The starting design is an antibody Fv directed at the TnpV protein of an unclassified Enterococcus.

Target: MNKQNIQFSNDKQDDRPLGDYGKMANLYLEENQSFLHVTLMMEGELMNYLHRAEDKAIEEEIHLTKEALKKYPYPSEANPLQREKHLQVLISQVREVVREHMIQNLNN

Starting design: VH: EVQLQESGPGLAKPSQTLSLTCSVTGSSVTSAQWNWIRKFPGNKLEYMGYIDIGGGTNYNPSLKSQISITRDTSKNHYYLQLNSVTTEDTATYYCARDDYDEPGLDVWGTGTTVTVSS VL: DIVLTQSPASLPVSLGQRATISCRASKSLGPSRYYLMHWYQQKPGQPPKPLIYLAYDLASGVPARFSGSGSGTDFTLNIHPVEEEDAATYYCQHAPADSQTFGGGTKLEIK

In silico complex, binder last:
């Protein structure tokens, strides 16, 4: 394929750096849906697509983290380090669920 | 509504100890993490340290030999003491709350400016 | 010791456009701690006010035109569309309980 002849439209593309979810989505598309990945690149829509997937994943992470804190609140008397550790455990579990949901959504 | 107000000397001389007070209303000094931050000329912020709900403290390592944060639960105040100040300690000093249930500095005082000058 | 470098130091922007403010950590914050990134807005004569907690989560009362993104070493605050009231200095903060630092600030100016 001669990529040098491909023109990309960038005038309205979302230029924010990708976070972990966006990078994961990009890798997944590149490895498992390569036709879609190339098509989005050629149309200048890849970054917009990846950011939409990431924004949805982040929105779900925020929501599920708040729900997890309702179910498993910070220990009373927790100092700042103990609060941080509690949050770390909950967020890491939430992120695993959100990753699986994002991958499922990319296959649809 | 939670309100924080700093008070201090306005002017200090090099080598003196700087003492600042944060007066807290609408929240107890034993119910949250209470922080000190300063803003230098040129608009750079420096995190100085906190006192937590149990009275434990944590300080910026660069200030550790000079700084003390304490509280008075009967007055609902907390304090910053900074020993052996120099002109480099000229700044606007802020007190700020980290709400125990949410991370981050949700309420700040209005700030008090201290000039360290011969 | 983490140093946060914000860029640009000054950002002129037209109303209705996108403003992107960068905060770069001197080393990777890692997956266990990068979420402890917060953003604040400070207008002249006022104390700082929270905008974003935990890299992504809008503080109470902050409009949806503000958003946070990034991970690892690179974090951004995005404002789209920019409105007149957004003229301010913006600070990032990395806030693990044992070592907290602020970025150097970015002044957003409306052209």
């Amino acid at each position: 394929m001669n990529k040098q002849n491909i023109q990309f439209s960038n005038d309205k593309q979302d230029d924010r750096p990708l976070g972990d979810y966006g990078k994961m989505a990009n890798l997944y598309l590149e490895e498992n849906q390569s036709f879609l990945h190339v098509t989005l690149m050629m149309e200048g829509e890849l970054m917009n697509y990846l950011h939409r997937a990431e924004d949805k994943a982040i929105e779900e992470e925020i929501h599920l983290t708040k729900e997890a804190l309702k179910k498993y609140p910070y220990p009373s008397e927790a100092n700042p380090l103990q609060r941080e550790k509690h949050l770390q455990v909950l967020i890491s579990q939430v992120r695993e669920v959100v990753r699986e949901h994002m991958i499922q959504n990319l296959n649809n | 509504e939670v309100q924080l107000q700093e008070s201090g000397p306005g002017l200090a001389k090099p080598s003196q100890t700087l003492s600042l007070t944060c007066s807290v209303t609408g929240s107890s000094v034993t119910s949250a993490q209470w922080n000190w931050i300063r803003k230098f000329p040129g608009n750079k912020l420096e995190y100085m340290g906190y006192i937590d709900i149990g009275g434990g403290t944590n300080y910026n390592p660069s200030l550790k030999s000079q700084i003390s944060i304490t509280r008075d639960t009967s007055k609902n105040h907390y304090y910053l003491q900074l020993n052996s100040v120099t002109t480099e300690d000229t700044a606007t000093y802020y007190c700020a709350r980290d709400d125990y249930d949410e991370p981050g500095l949700d309420v700040w005082g209005t700030g008090t400016t201290v000039t360290v000058s011969s | 010791d983490i140093v946060l470098t914000q860029s640009p130091a000054s950002l002129p922007v037209s109303l209705g456009q996108r403003a992107t403010i960068s905060c770069r950590a001197s080393k990777s914050l890692g997956p266990s701690r990068y979420y402890l990134m917060h953003w604040y807005q400070q207008k002249p004569g006022q104390p700082p006010k929270p905008l974003i907690y935990l890299a992504y989560d809008l503080a109470s009362g902050v409009p949806a035109r503000f958003s946070g993104s990034g991970s690892g070493t690179d974090f951004t605050l995005n404002i789209h569309p920019v409105e007149e009231e957004d003229a301010a200095t913006y600070y990032c903060q990395h806030a693990p309980a044992d070592s907290q630092t602020f970025g150097g600030g970015t002044k957003l100016e409306i052209k």

Binder residues carry H: or L: for the heavy or light chain, and target residues have no prefix. Numbering runs sequentially along each chain, not by an antibody scheme.

The heavy chain sits around P80 and R83. The light-chain loops lie across two helical stretches, E84 to R95 and I58 to K66, while the light framework reaches R16 to D20. All structures and binding outcomes here are computed, not measured. Each mutant is made from, and compared with, the best design so far, called the template.

## Mutant 1

L:A97 in CDR-L3 rests against P80, and its backbone hydrogen-bonds to E84. Might L:A97I bind more poorly?

Prediction: Yes, far poorer binding is expected. No reliable pose emerges, and the branched side chain may be too bulky here.

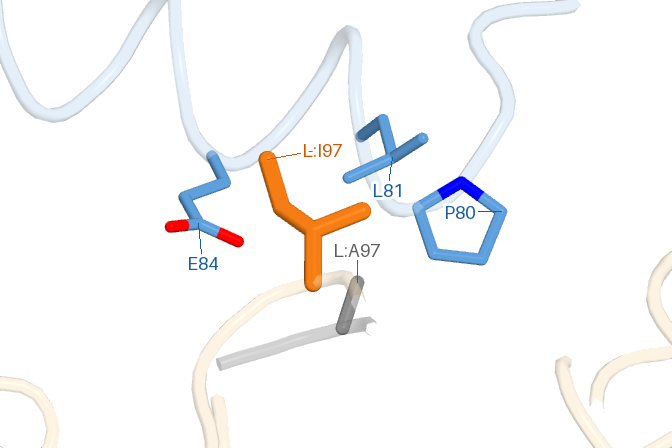
L:A97I laid onto the template's pose, with the old side chain gray, the new one orange and target residues P80, L81 and E84 blue. Throughout, dashed lines are the polar contacts of just the one model drawn; the description keeps to bonds found in a majority of the models.

## Mutant 2

L:Y35 in CDR-L1 lies against L87, Q88 and I91 and hydrogen-bonds to the Q88 backbone. L:P96 in CDR-L3 grazes E84. Would you expect L:Y35H/L:P96N to destabilise the complex?

Prediction: Yes, probably severely, and no dependable pose is found. Reduced aromatic packing or a looser loop could be responsible.

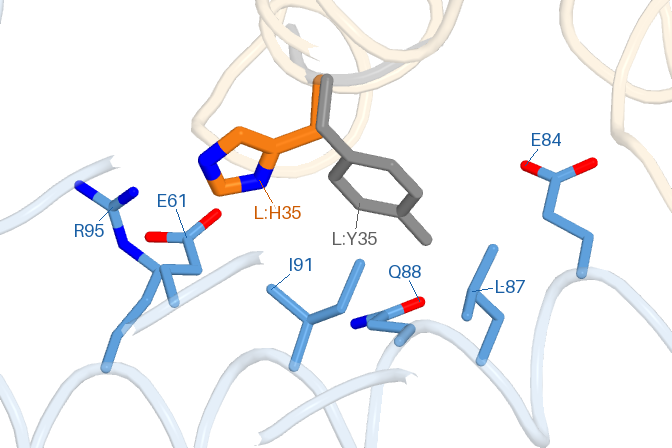
L:Y35H overlaid on the template's pose near L87, Q88 and I91.

## Mutant 3

H:D98 in CDR-H3 forms a salt bridge with R83, and L:A97 meets P80 and E84. Does H:D98W/L:A97M improve binding?

Prediction: No, modelled binding declines steeply, leaving the pose uncertain. Both swaps add bulk and one removes a charge partner, so either could be at fault.

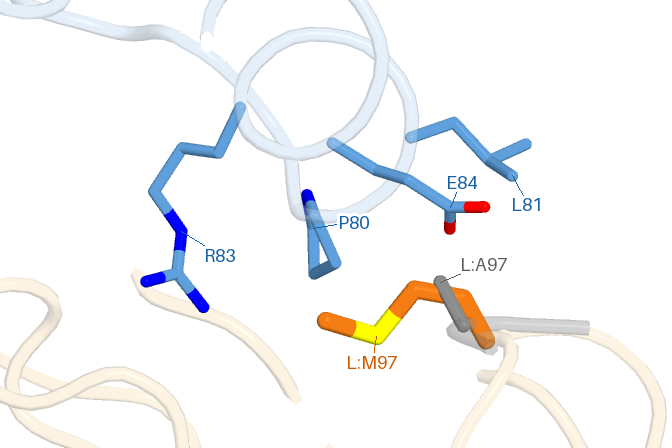
L:A97M on the template's pose beside P80, L81, R83 and E84.

## Mutant 4

In CDR-L1, L:R33 pairs with the charge of E84, and L:L36 packs against the same residue. Does L:R33T/L:L36G give better affinity?

Prediction: No, poorer affinity is computed. The pose shifts: L:T33 hydrogen-bonds to E61, L:G36 has no lasting contact, and H:D98 loses its bridge to R83. The leucine may have helped seat the binder, but its swap is not tested alone.

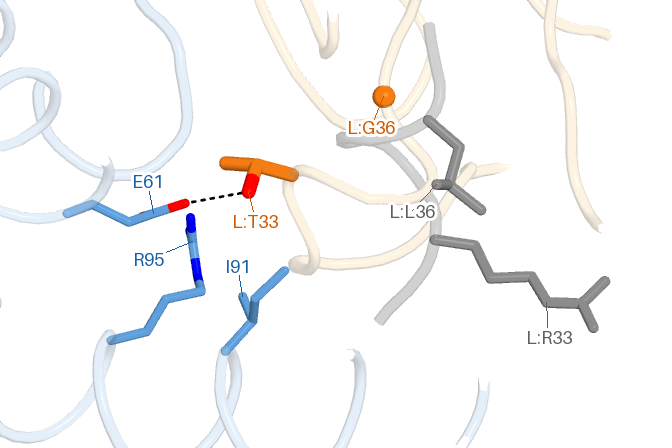
L:R33T/L:L36G near E61, I91 and R95, with the template laid onto the new pose.

## Mutant 5

H:P103 in CDR-H3 only brushes R83. Does H:P103F show enhanced affinity?

Prediction: Yes, predicted affinity is enhanced, and this becomes the template. The phenylalanine nestles against Y74, R83, E84 and L87. It probably covers surface that proline left open, outweighing a hydrogen bond lost between L:S71 and the D20 backbone.

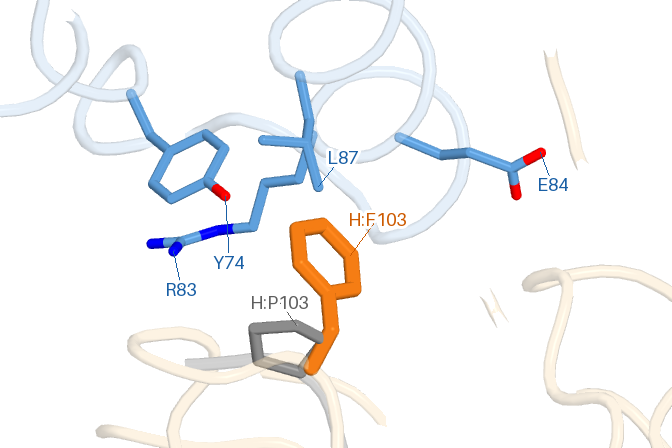
H:P103F among Y74, R83, E84 and L87.

## Mutant 6

L:R33 bridges to E84, while L:D57 in CDR-L2 touches I62 and forms a salt bridge with K66. Does binding go down after L:R33D/L:D57E?

Prediction: Yes, it is expected to fall, so the template stays. L:E57 keeps both contacts, whereas L:D33 merely skims Q88. An acid near E84 may be unwelcome, though the two swaps cannot be separated.

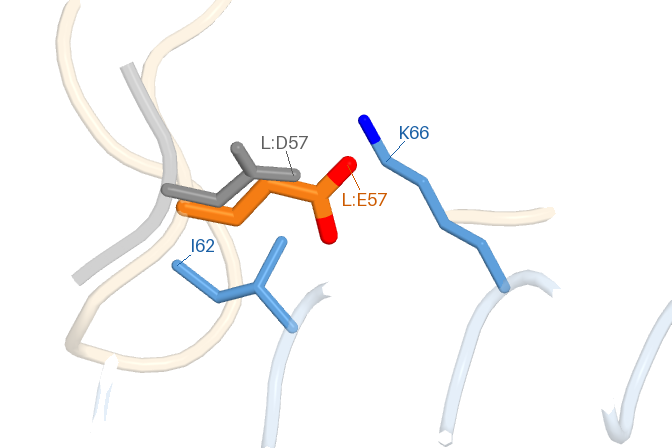
L:D57E beside I62 and K66.

## Mutant 7

L:D98 in CDR-L3 leans on L81. Might L:D98G bind more poorly?

Prediction: Yes, much poorer binding is expected, with no trustworthy pose. Glycine removes the side chain and may make the loop too flexible.

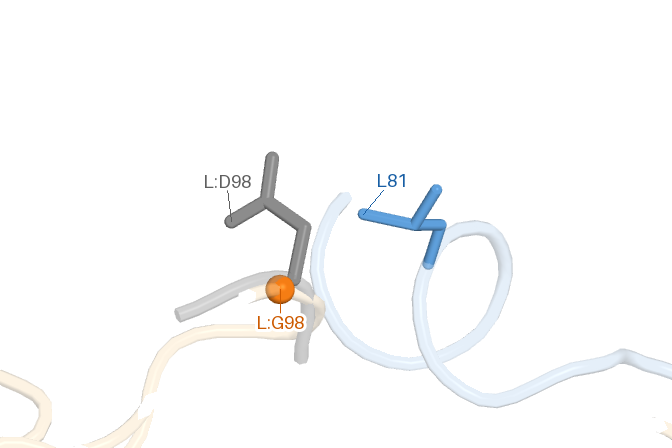
L:D98G superimposed on the template's pose beside L81.

## Mutant 8

H:Y100 in CDR-H3 lies against R83, and L:P96 scarcely reaches E84. Would you expect H:Y100Q/L:P96Y to destabilise the complex?

Prediction: Yes, it is likely to be greatly destabilised. The pose is unresolved; losing either the aromatic ring or the proline's rigidity might explain it.

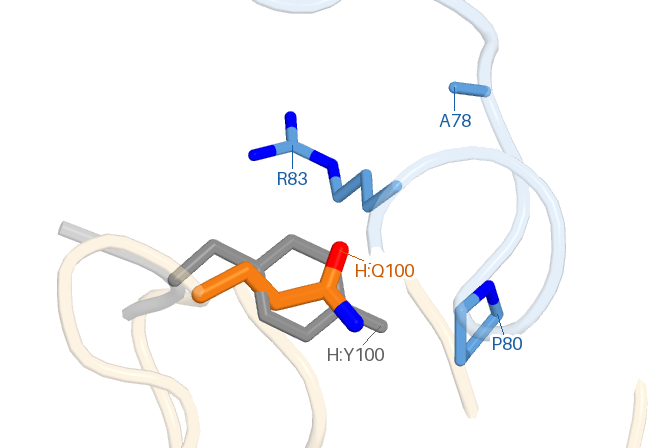
H:Y100Q on the template's pose near A78, P80 and R83.

## Mutant 9

Now L:P96, with its faint E84 contact, changes alone. Does L:P96T improve on the template?

Prediction: No, modelled binding declines sharply. The binder moves, and L:T96 lands against Q93. The proline probably matters by shaping CDR-L3, which would also fit both earlier mutants that replace it.

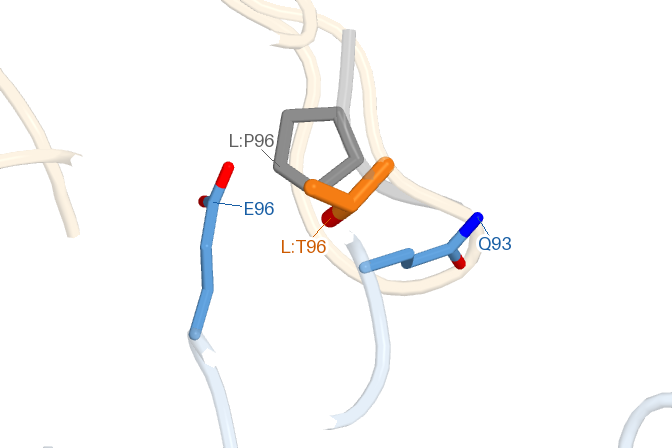
L:P96T near Q93 and E96, with the template laid onto the new pose.

## Mutant 10

H:D52 in CDR-H2 touches P80, L:R33 bridges to E84, and L:D57 meets I62 and K66. Does H:D52N/L:R33K/L:D57N give better affinity?

Prediction: No, computed affinity is far poorer, and no clear pose emerges. Asparagine cannot keep the K66 salt bridge, but any of these conservative-looking swaps could contribute.

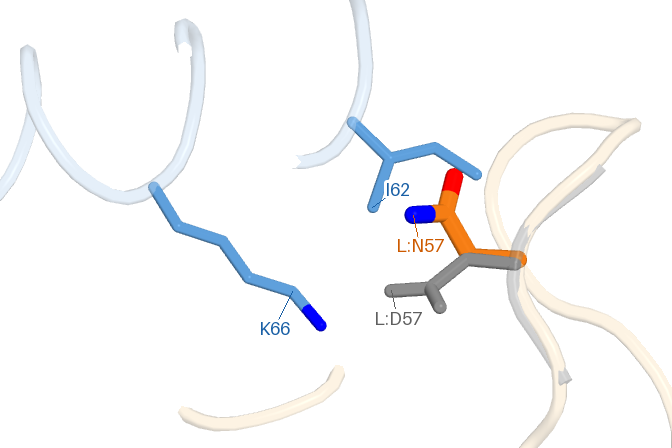
L:D57N overlaid on the template's pose beside I62 and K66.

## Mutant 11

L:R33M replaces the arginine bridging to E84 with a long, neutral side chain. Is affinity enhanced?

Prediction: No, it should be comparable, and the template is kept. L:M33 grazes Q88, while L:S71 gains contact with G19. The salt bridge appears dispensable.

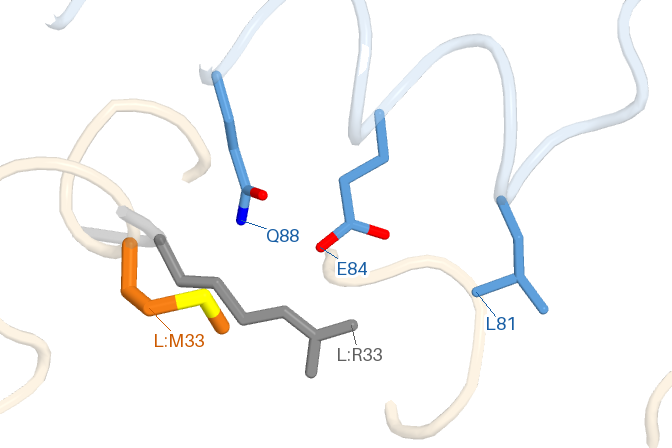
L:R33M near L81, E84 and Q88.

## Mutant 12

L:D98V puts a hydrophobic residue where aspartate meets L81. Does binding go down?

Prediction: Yes, it is expected to drop a long way, without a settled pose. Although valine looks suited to a leucine neighbour, its branching may distort the loop, or the aspartate's polarity may be needed.

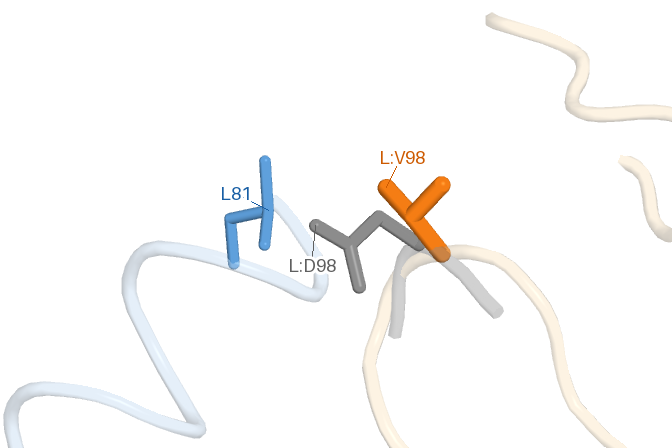
L:D98V on the template's pose next to L81.

## Mutant 13

L:Y56 in CDR-L2 rests on I58. Might L:Y56T bind more poorly?

Prediction: Yes, far poorer binding is expected. L:T56 still reaches I58, but the binder shifts, L:Y35 leaves L87, and L:D57 loses its bridge to K66. The large ring seems to position its neighbours.

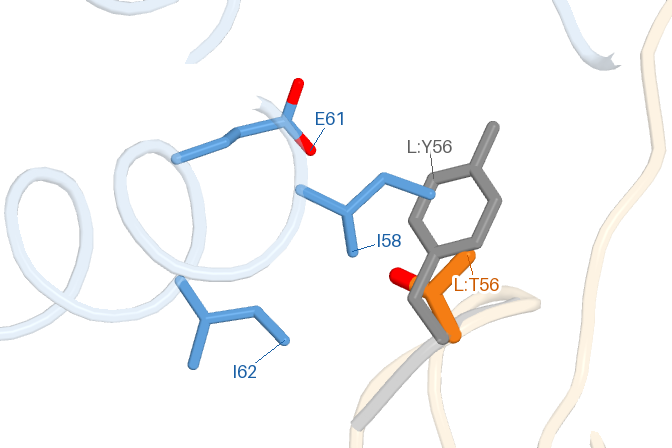
L:Y56T beside I58, E61 and I62.

## Mutant 14

H:F103 contacts Y74, R83, E84 and L87, and L:D98 contacts L81. Would you expect H:F103I/L:D98Y to destabilise the complex?

Prediction: Yes, it is likely destabilised. L:Y98 retains L81, but H:I103 keeps only R83. The lost ring packing plausibly outweighs new contacts at H:Y100 and L:S71, although the light-chain swap may also cost something.

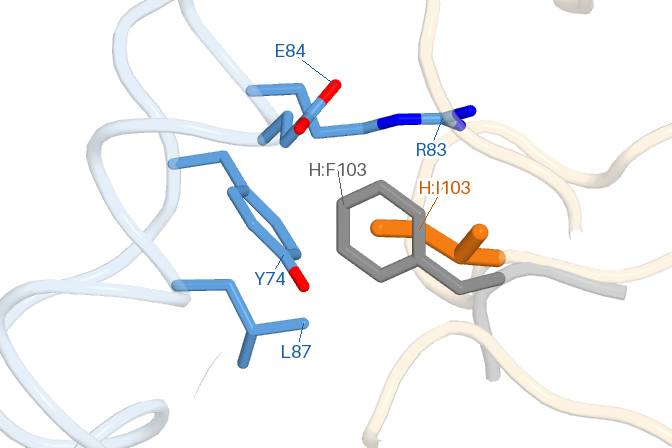
H:F103I among Y74, R83, E84 and L87.

## Mutant 15

L:R33K preserves the positive charge that pairs with E84. Does this version improve binding?

Prediction: No, modelled binding declines drastically, and the pose is unreliable. Since methionine is tolerated here, the contacts do not explain this.

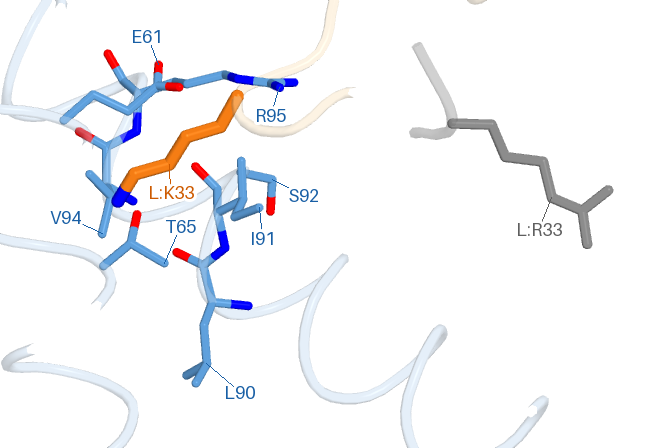
L:R33K laid onto the template's pose, shown with E61, I91 and R95.

## Mutant 16

In CDR-H3, H:Y100 lies against R83, while H:E102 has no consistent target contact. Does H:Y100R/H:E102Y give better affinity?

Prediction: Yes, better affinity is computed, and both swaps enter the template. H:R100 only brushes Y74, but H:Y102 and H:D101 settle against L69, and the H:D101 backbone hydrogen-bonds to Y74. This wider footprint may explain the gain, though neither swap is isolated.

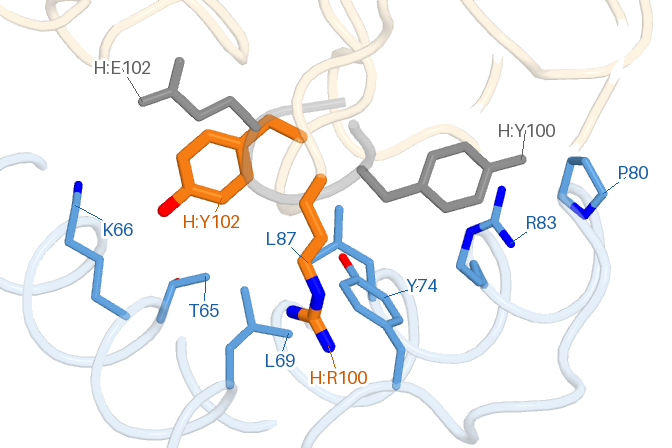
H:Y100R/H:E102Y near L69, Y74 and R83.

## Mutant 17

H:D52 touches P80, H:R100 skims Y74, and L:Y34 in CDR-L1 now lies against E84, Q88 and I91. Does H:D52E/H:R100Y/L:Y34M show enhanced affinity?

Prediction: Yes, predicted affinity is enhanced, making this the template. H:E52 keeps P80, and L:M34 only grazes D20 and R95. The restored H:Y100 packs against Y74 and R83, with a backbone hydrogen bond to R83. That recovery may help, but the credit belongs to the set.

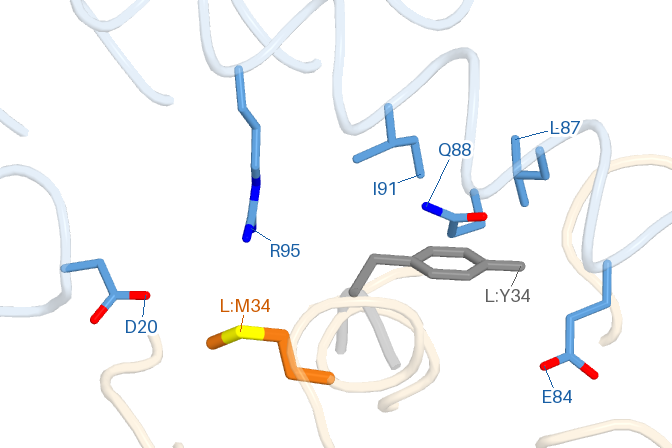
L:Y34M with D20, E84, Q88, I91 and R95.

## Mutant 18

H:F103 sits among Y74, R83, E84 and L87, and L:Y56 covers I58, E61 and I62. Does binding go down after H:F103E/L:Y56R?

Prediction: Yes, it is expected to plunge, so the template stays. No convincing pose appears. Both swaps put charges where rings covered partly hydrophobic surface, which is probably costly.

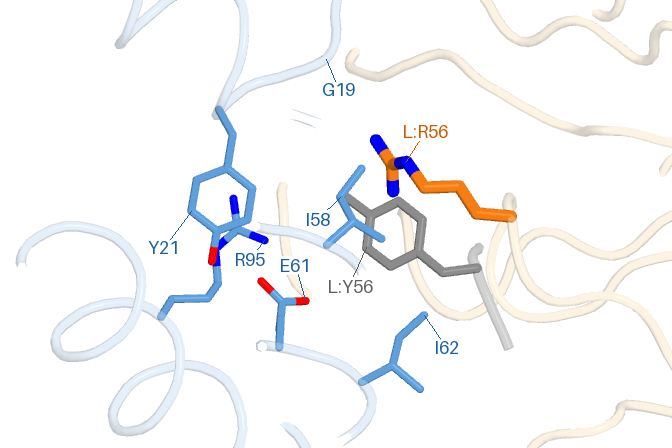
L:Y56R on the template's pose near I58, E61 and I62.

## What the predictions favor

The best design is mutant 17, predicted to bind far better than the start. It carries H:D52E/H:E102Y/H:P103F/L:Y34M.

Final design: VH: EVQLQESGPGLAKPSQTLSLTCSVTGSSVTSAQWNWIRKFPGNKLEYMGYIEIGGGTNYNPSLKSQISITRDTSKNHYYLQLNSVTTEDTATYYCARDDYDYFGLDVWGTGTTVTVSS VL: DIVLTQSPASLPVSLGQRATISCRASKSLGPSRMYLMHWYQQKPGQPPKPLIYLAYDLASGVPARFSGSGSGTDFTLNIHPVEEEDAATYYCQHAPADSQTFGGGTKLEIK

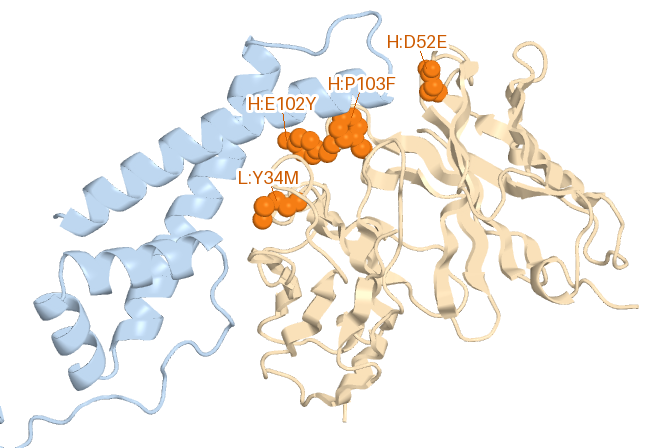
The final complex, with the target pale blue, the binder pale orange and the side chains that differ from the start as orange spheres.

The predictions favor aromatic packing around Y74, R83 and L87. Phenylalanine at H:103 is the only gain traced to a single swap. It works alongside tyrosine at H:100, while H:D98 and H:Q33 give R83 a salt bridge and a hydrogen bond. H:E52, H:Y102 and L:M34 are supported only in combination, and the last two make no firm contact in the final complex.

On the light chain, the favored design keeps tyrosine at L:56 over I58 and I62, an acid at L:57 facing K66, and L:Y35 and L:L36 against I91 and E84. CDR-L3 fares best with proline at L:96, a small alanine at L:97 and aspartate at L:98. The framework contributes too, with L:S71 hydrogen-bonding to D20 and K23.

The predictions argue against crowding L:97, replacing the CDR-L3 proline, or trading the rings at H:103 and L:56 for smaller or charged side chains. They also caution against assuming that a similar residue is safe: L:33 accepts arginine or methionine, but not lysine.